Interviewer: The target is a YhcH/YjgK/YiaL family protein from Pleomorphochaeta sp.
Target sequence: MISTSLPVIEKQPWLAKPLKKALEFLRDNDLKQLEAKTYEINGKDMFAQVIDFETADRENIKPESHIKYIDLQYLVTGEEKLGFLTNNNEYSYDEYIEERDLCLYNRSFDNESFTIANPSSINLFFPNDIHMPGIKVNSKMELRKIVIKISVEYFNKNYF
Starting binder sequence: RLSPEDLEIIASSFRLYLRRRAEDPNMPSPKEYLRRKYRDLRGWSDEELEELIEELEDLIEEYGEDKRFPI

Predicted starting complex, target first:
């Protein structure tokens, strides 16, 4: 898991090529004006989901992870709390929805860590990063988030 | 025709619209909302949009209150 912001990460000289391409999508589009749907960046290797939703109480958020894709999450409007684990290699998922590349966990964890996302926040979740997105900070609010899915296979082949 | 992923993302936005409409009677009708928000839906017939709305409502009911996000 990596938590940063667009103005900081985009200036890093060590960025893998797939990450640079994902950040270009965020800069090349009027993100508030995009329709809430999926946008192909590089076919199934990389695509963006523009998602509008209301934040919820932690108890209404199932922990999740992904197997085939890296999540680059970018907050456009609103605020959310993002839960994650710093030691999650030991936990097995309860359900895998292959069509969504979505692992679901039917539990909470005693040592959950949290970060607050604001407009321009970037949060990277790799395979095995168990996370709890969409938690209210103070009260429920509407937000817009962009989730760029990057195929792990594509990422590894095109790193350099 | 909408992919399963897009249908879920649109359902997420549509749920927000329904909540706002419940509080504000001046919100556009469901068909008007969809035509305003999505360029590709502007040419759909009323019947096609009504079928889509039923599909979106079914998805929202399946999710429950606010528990599941499509990501």
């Amino acid at each position: 898991m990596i938590s940063t912001s667009l103005p900081v990460i985009e200036k890093q000289p060590w960025l893998a090529k797939p990450l640079k391409k994902a950040l270009e999508f965020l800069r090349d589009n009027d993100l508030k004006q995009l329709e809430a749907k999926t946008y192909e960046i590089n076919g199934k290797d990389m695509f963006a989901q523009v998602i509008d939703f209301e934040t919820a109480d932690r108890e209404n958020i199932k922990p999740e992870s992904h197997i085939k894709y890296i999540d680059l999450q970018y907050l456009v409007t609103g605020e959310e709390k993002l839960g994650f684990l710093t030691n999650n290699n030991e936990y097995s998922y309860d359900e895998y929805i292959e069509e969504r590349d979505l692992c679901l966990y039917n539990r909470s964890f005693d040592n959950e860590s949290f970060t607050i996302a604001n407009p321009s926040s970037i949060n990277l979740f790799f395979p095995n990063d168990i996370h709890m997105p969409g938690i209210k900070v103070n009260s429920k609010m509407e937000l817009r988030k962009i989730v760029i899915k990057i195929s792990v296979e594509y990422f590894n082949k095109n790193y350099f | 025709r909408l992919s399963p992923e897009d249908l879920e993302i649109i359902a997420s936005s549509f749920r927000l619209y329904l909540r706002r409409r419940a509080e504000d009677p001046n919100m556009p009708s469901p068909k008007e909302y969809l035509r305003r928000k999505y360029r590709d839906l502007r040419g759909w017939s009323d019947e096609e949009l009504e079928e889509l709305i039923e599909e979106l409502e079914d998805l929202i009911e399946e999710y429950g209150e606010d528990k599941r996000f499509p990501i």
Structures and binding effects alike come from a structure prediction model's scoring of the interface, not from measurements. The first variant is Tyr38Ile/Arg68Tyr. What do the old residues touch?

Designer: Both sit in binder loops. Tyr38 packs on the target's Glu35 and Ala36, and its side chain hydrogen-bonds to Ala36's backbone. Arg68 only grazes the target's Arg100. The variant is predicted to impair binding, so the running best stays as it is. Tyr68 gains packing on the target's Phe53, but Ile38 keeps only a faint contact with Glu35. Probably the loss of tyrosine's polar group matters, since isoleucine can't replace that hydrogen bond.

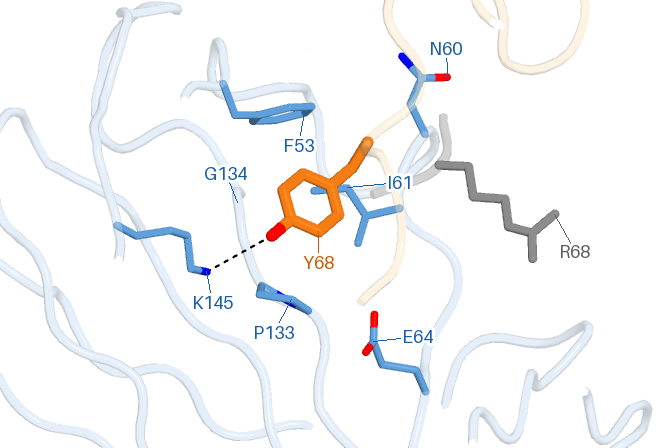
Arg68Tyr near the target's Phe53, Asn60 and Pro133, with the old side chain gray, the new one orange and the target blue. In every panel, a dashed line is a polar contact in that particular model; the discussion ignores those that don't recur across predictions.

Interviewer: Next is Ile9Thr/Leu16Tyr, on the first helix. What is there beforehand?

Designer: Two greasy anchors. Ile9 packs on the target's Ala36, Lys37, Gln49 and Ile51; Leu16 packs on Asp52, Phe53, Glu54 and Glu142. Computed binding goes down sharply, and the running best is unchanged. The model no longer places this variant with confidence, so there are no new contacts to read. A likely factor is that both mutations bring a hydroxyl group into greasy contacts.

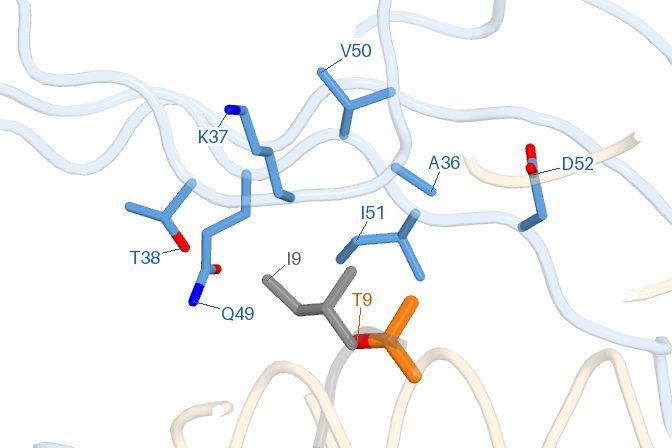
Ile9Thr near the target's Ala36, Lys37, Gln49 and Ile51.

Interviewer: Now Arg39Gln/Asp40His, at the start of the third helix.

Designer: Arg39 reaches the target's Glu35 through its own backbone, not its side chain, while Asp40 lies lightly against Lys37. The pair is predicted to be very damaging, and neither mutation is kept. Gln39 retains the backbone hydrogen bond and His40 gains one to Glu35, yet Tyr38 loses its bond to Ala36's backbone and Ser13 its bond to Asp52. One plausible reason is that position 40 gives up a negative charge beside a target lysine.

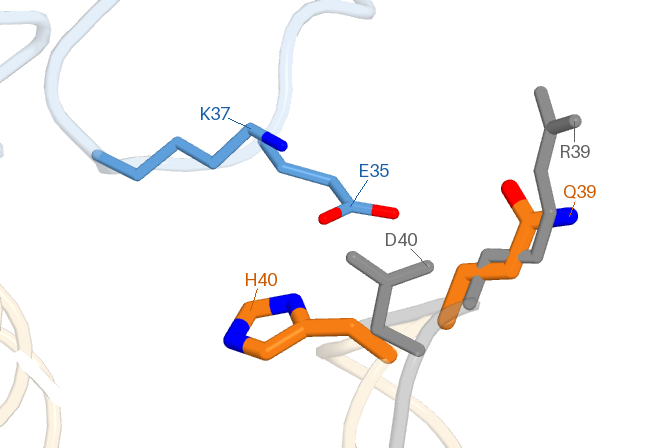
Arg39Gln/Asp40His near the target's Glu35 and Lys37.

Interviewer: What about Arg19Glu/Phe69Gln?

Designer: Arg19, on the first helix, forms a salt bridge with the target's Glu54. Phe69, in the C-terminal loop, only brushes Arg100. The modelled interaction gets weaker, and the running best stands. Gln69 actually gains contacts, packing on Phe53, Pro133 and Lys145 and hydrogen-bonding to Lys145. Glu19, however, now sits near Glu54, and that swap of attraction for repulsion is the likelier culprit.

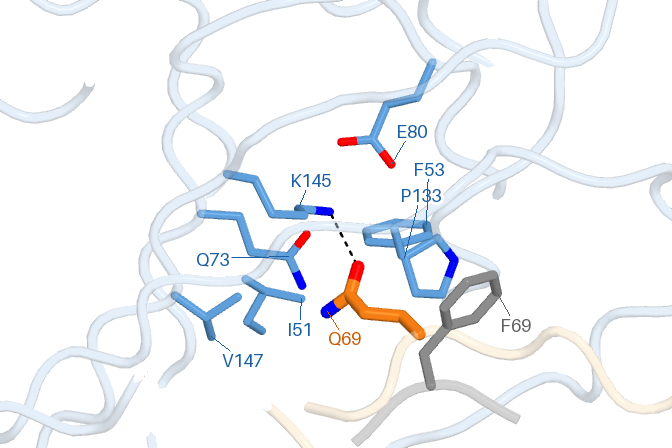
Phe69Gln near the target's Phe53, Pro133 and Lys145.

Interviewer: And Asp6Trp/Phe69Ile?

Designer: Asp6, on the first helix, packs on the target's Lys37 and hydrogen-bonds to Thr38, both side chain and backbone. Phe69 is again the residue grazing Arg100. This variant is predicted to weaken binding greatly, so it is dropped. Trp6 still packs on Lys37 and Thr38, but the hydrogen bonds are gone, and Ile69 finds no steady contact. Losing the small, charged aspartate probably hurts, though the two mutations can't be separated.

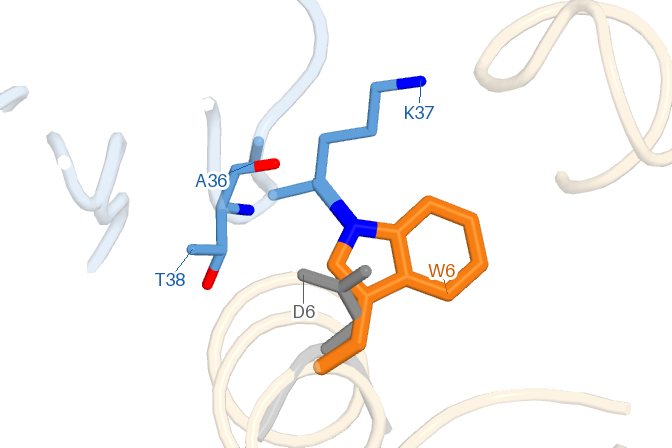
Asp6Trp near the target's Ala36, Lys37 and Thr38.

Interviewer: Then Lys67Arg/Pro70Leu, both in the C-terminal loop.

Designer: Lys67 has no steady target contact, and Pro70 packs on the target's Arg100. The pair is predicted to be tolerated: computed binding hardly moves, and the running best remains. Leu70 packs on Leu102 and Leu104 and makes a backbone hydrogen bond to Arg100, whereas Arg67 comes close to the like-charged Lys62. Ile71 also loses its packing on Pro133. Perhaps these gains and losses roughly cancel.

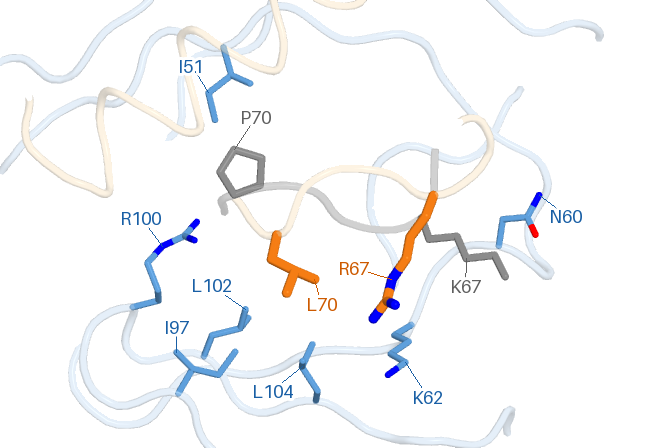
Lys67Arg/Pro70Leu near the target's Lys62, Arg100, Leu102 and Leu104.

Interviewer: Next, Ser13Gly/Arg19Gln on the first helix.

Designer: Ser13 hydrogen-bonds to the target's Asp52, and Arg19 holds its salt bridge with Glu54. The variant is predicted to impair binding, and the running best is kept. Gly13 and Gln19 merely skim those same two residues. New salt bridges from Arg39 to Glu35 and from Asp40 to Lys37 don't make up for it. The simplest reading is that two polar links to acidic target residues are lost together.

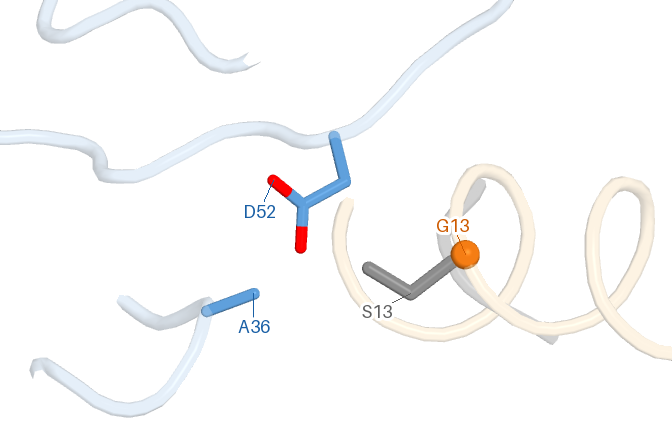
Ser13Gly near the target's Ala36 and Asp52.

Interviewer: How about Asp6Ile/Pro70Asn?

Designer: The old contacts are Asp6's hydrogen bonds to Thr38 and packing on Lys37, plus Pro70's packing on Arg100. Computed binding drops steeply, so neither mutation carries forward. Asn70 does well on paper, with a hydrogen bond to the target's Glu64 and packing on Leu102 and Leu104. Ile6 just touches Thr38. An aliphatic side chain can't form aspartate's hydrogen bonds, which may explain much of the drop.

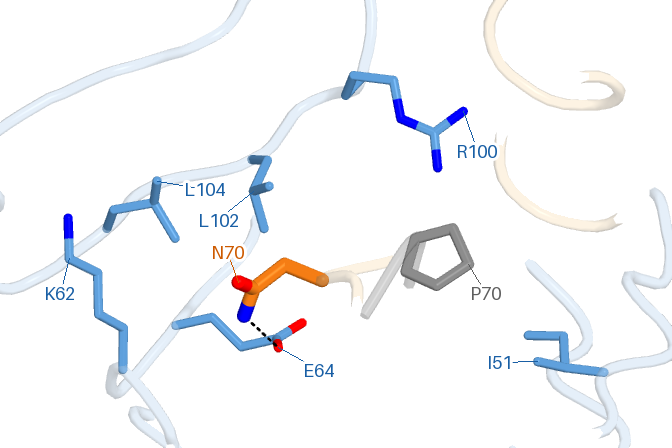
Pro70Asn near the target's Glu64, Arg100, Leu102 and Leu104.

Interviewer: Leu16Arg/Arg19Gln comes next.

Designer: Leu16 packs among the target's Asp52, Phe53, Glu54 and Glu142, and Arg19 pairs with Glu54. The variant is predicted to be severely damaging; the running best doesn't change. No reliable placement emerges, so the new contacts are unknown. Arginine might seem suited to so many acids, but it is larger than leucine and charged, and probably can't replace its greasy contact with Phe53.

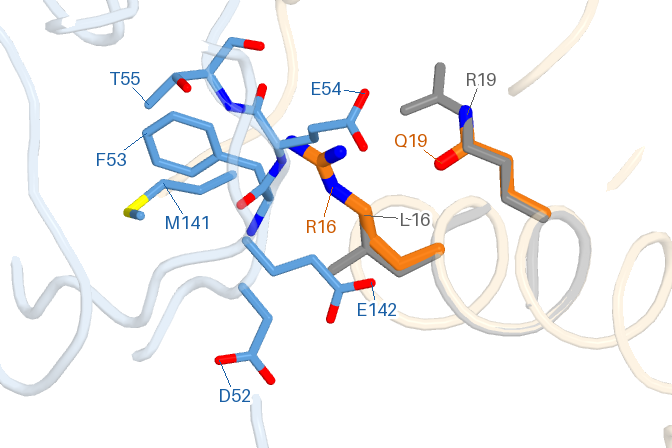
Leu16Arg/Arg19Gln laid onto the earlier design's pose, near the target's Asp52, Phe53, Glu54 and Glu142.

Interviewer: Would a greasy replacement there behave differently? The variant is Asp6Asn/Leu16Phe.

Designer: It touches two familiar spots: Asp6 at Lys37 and Thr38, Leu16 at Phe53 and its acidic neighbors. Binding is again predicted to be much weaker, and the running best holds. The model gives no confident placement here either. Phenylalanine is greasy but bulkier than leucine, and asparagine lacks aspartate's charge; either could contribute, and this pair can't say which.

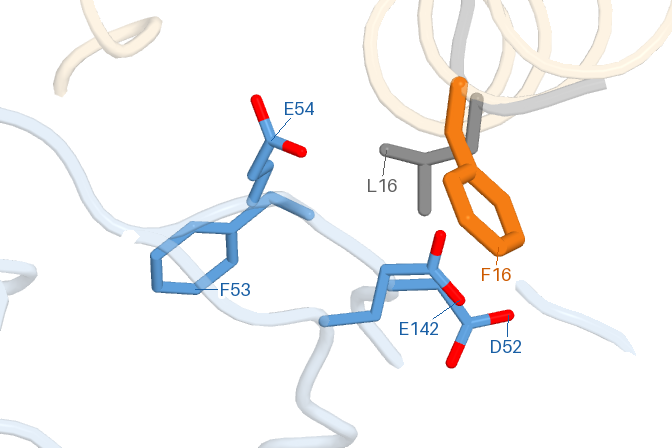
Leu16Phe near the target's Asp52, Phe53, Glu54 and Glu142.

Interviewer: Now Tyr38Asn/Ile71Glu.

Designer: Tyr38 packs on the target's Glu35 and Ala36 and bonds to Ala36's backbone. Ile71, the binder's last residue, packs on Ile51, Pro133 and Val147. The pair is predicted to impair binding badly and is set aside. The predicted complex is too uncertain to yield contacts. Putting a charge where isoleucine meets greasy target residues is a likely problem, and losing tyrosine's ring may add to it.

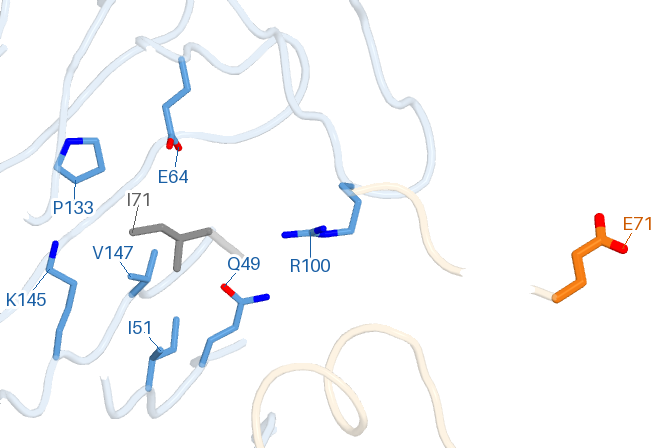
Ile71Glu laid onto the earlier design's pose, near the target's Ile51, Pro133 and Val147.

Interviewer: Arg39Ala/Ser45Thr?

Designer: Arg39 bonds to the target's Glu35 through its backbone, and Ser45, in a loop, has no steady contact. Computed binding stays about level, so the running best remains. Ala39 keeps the backbone bond, and Thr45 touches nothing steadily. That fits a position where the side chain contributes little.

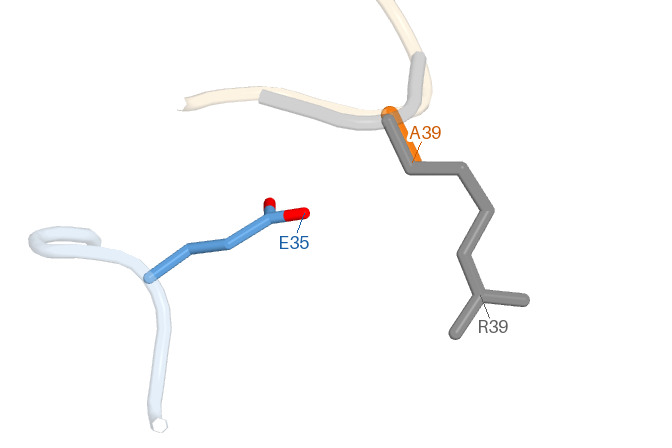
Arg39Ala near the target's Glu35.

Interviewer: And Glu8Asp/Arg39Ile?

Designer: Glu8, on the first helix, packs on the target's Arg100 and forms a salt bridge with it; Arg39 makes the same backbone bond as before. The variant is predicted to be tolerated, with no real change, and isn't adopted. Asp8 keeps the salt bridge but not the packing, and Ile39 keeps the backbone bond. Preserving the negative charge at position 8 probably accounts for the small effect.

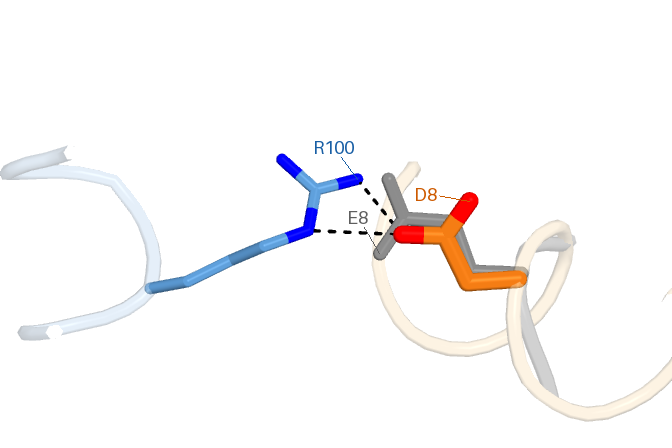
Glu8Asp near the target's Arg100.

Interviewer: The next variant is Glu5Asp/Ile71Phe. What do those residues do beforehand?

Designer: Glu5, on the first helix, barely meets the target's Thr38 and Glu99. Ile71 packs on Ile51, Pro133 and Val147. The variant is predicted to strengthen binding, so both mutations enter the running best. Asp5 forms a salt bridge with Arg100. Phe71 still packs on Ile51 and makes backbone hydrogen bonds to Glu64 and His66. Elsewhere, Asp40 pairs with Lys37 and Arg68 packs on Phe53, while Ser13 loses its bond to Asp52. The added charge pairing and the aromatic end may both help, but their shares are unknown.

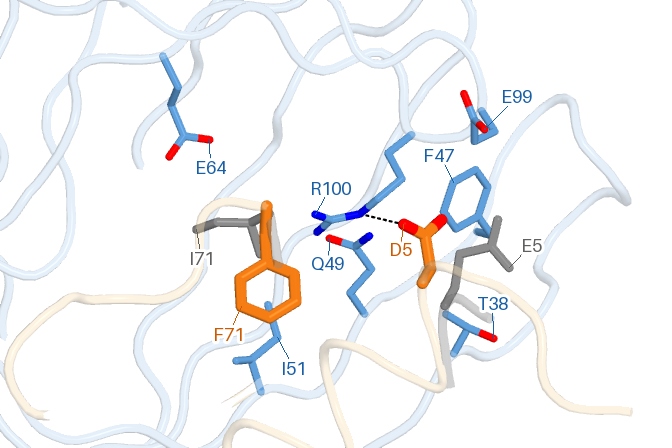
Glu5Asp/Ile71Phe near the target's Ile51, Glu64, Glu99 and Arg100.

Interviewer: On top of that, Glu8Tyr/Leu41Phe?

Designer: Glu8 has its packing and salt bridge with the target's Arg100. Leu41, on the third helix, makes no steady target contact. The modelled interaction gets stronger, and these two mutations join the running best as well. Tyr8 packs on Arg100 without a salt bridge, Phe41 still touches nothing steadily, and Asp40 loses its salt bridge with Lys37. An aromatic ring can pack well against arginine, and Asp5 still supplies a negative charge there. The contacts don't show what Phe41 adds, if anything.

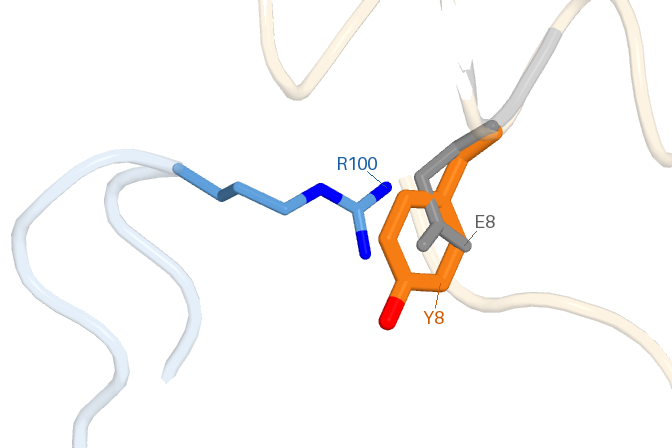
Glu8Tyr near the target's Arg100.

Interviewer: Then Arg39Glu/Lys67Arg.

Designer: Arg39 has its backbone bond to the target's Glu35, and Lys67 now lightly touches Asn60. Computed binding is essentially flat, so the running best stays put. Glu39 keeps the backbone bond despite sitting near the like-charged Glu35, and Arg67 again nears Lys62. Neither repulsion seems costly in the model, perhaps because neither side chain was doing much.

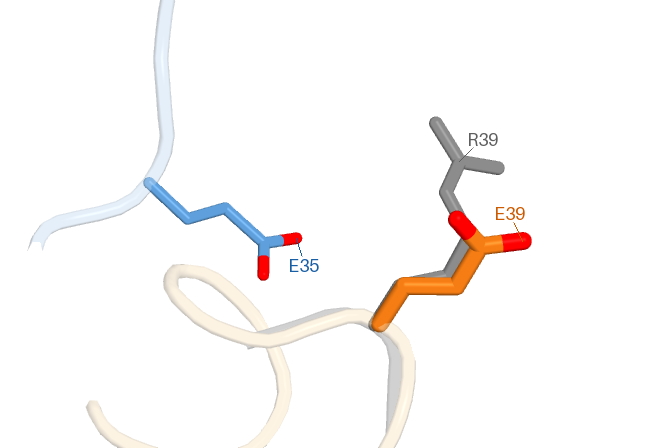
Arg39Glu near the target's Glu35.

Interviewer: What of Pro4Glu/Arg68Pro?

Designer: Pro4, at the start of the first helix, packs on the target's Glu99 and Arg100. Arg68 is far busier than in the starting design: it packs on Phe53, Ile61 and Pro133, shares a backbone hydrogen bond with Asn60 and pairs with Glu64, though it also lies near Lys145. The variant is predicted to be neutral, and the running best is retained. Glu4 packs on Arg100 alone; Pro68 packs on Phe53, Ala56 and Ile61. Greasy contact, and relief from Lys145's like charge, may offset the lost salt bridge.

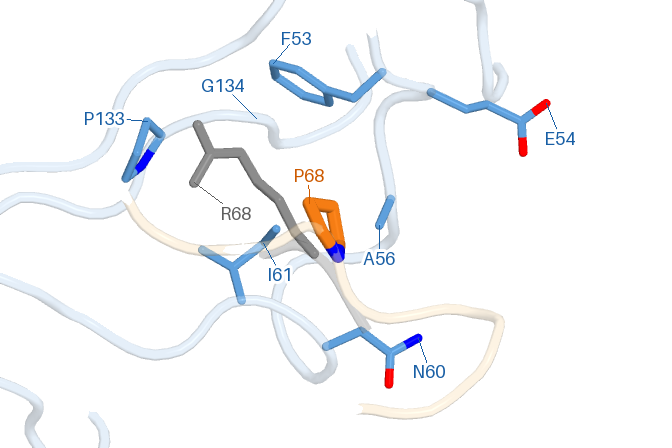
Arg68Pro near the target's Phe53, Ala56, Asn60 and Ile61.

Interviewer: And Arg39Glu/Arg68Pro?

Designer: This joins two mutations already described, at the backbone bond to Glu35 and at the busy loop arginine. Binding is predicted to be about the same, so nothing is carried forward. Glu39 keeps its backbone bond, Pro68 packs on the target's Phe53, Ala56 and Ile61, and Tyr38 loses its packing on Ala36. The same balance at position 68 is a reasonable guess.

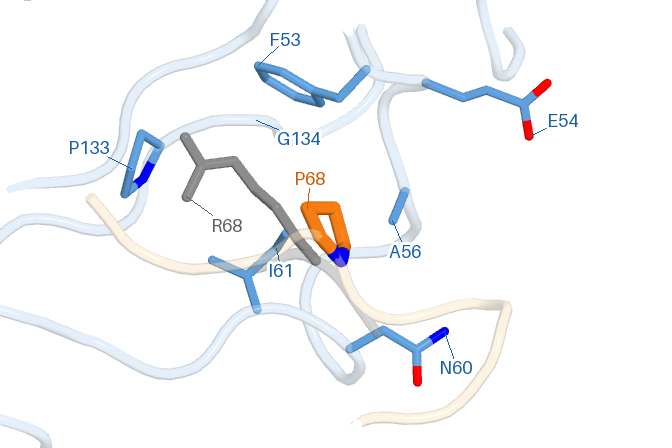
Arg68Pro, here alongside Arg39Glu, near the target's Phe53, Ala56 and Ile61.

Interviewer: Which design is the overall best, and how does it compare with the start?

Designer: It is the starting design with Glu5Asp/Glu8Tyr/Leu41Phe/Ile71Phe, and it is predicted to bind much more strongly than the start.
Final binder sequence: RLSPDDLYIIASSFRLYLRRRAEDPNMPSPKEYLRRKYRDFRGWSDEELEELIEELEDLIEEYGEDKRFPF

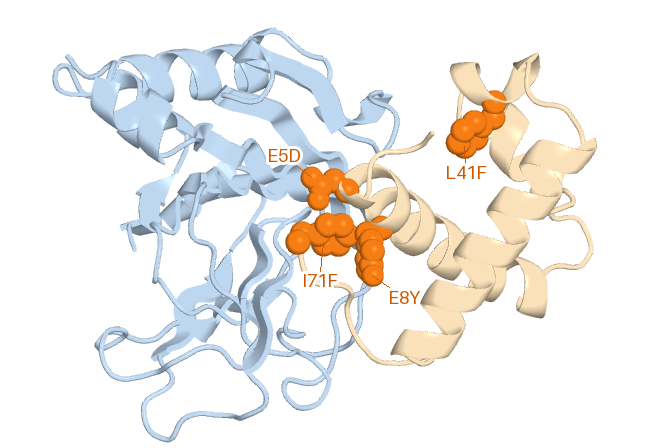
The whole final complex, target pale blue and binder pale orange, with the changed side chains as orange spheres.

Interviewer: So what does this target want from a binder?

Designer: The predictions favor a first helix that carries much of the interface. Position 6 looks best as aspartate, for Thr38 beside Lys37: tryptophan, isoleucine and asparagine all coincide with large predicted losses, though always with a partner mutation. Position 9 suits a greasy side chain, on the evidence of one paired variant. Position 16 favors leucine, against Phe53 and its acidic surroundings; tyrosine, arginine and phenylalanine all sit in variants that fare far worse. Position 19 favors a positive charge facing Glu54, and Arg20 makes a similar salt bridge with Glu142, though it is never varied.

Around Arg100, the predictions favor a negative charge at position 5 and an aromatic ring at position 8, each seen only with a partner. In the loops, position 38 favors tyrosine, and the chain's end favors a greasy, preferably aromatic residue over a charged one. Position 39 works through its backbone, so alanine, isoleucine and glutamate are all tolerated there. Position 68 accepts arginine or proline.

What to avoid is acid facing Glu54, charge at the greasy end of the chain, and bulk at position 16. New contacts alone are a poor guide: several variants gain some and are still predicted to bind worse.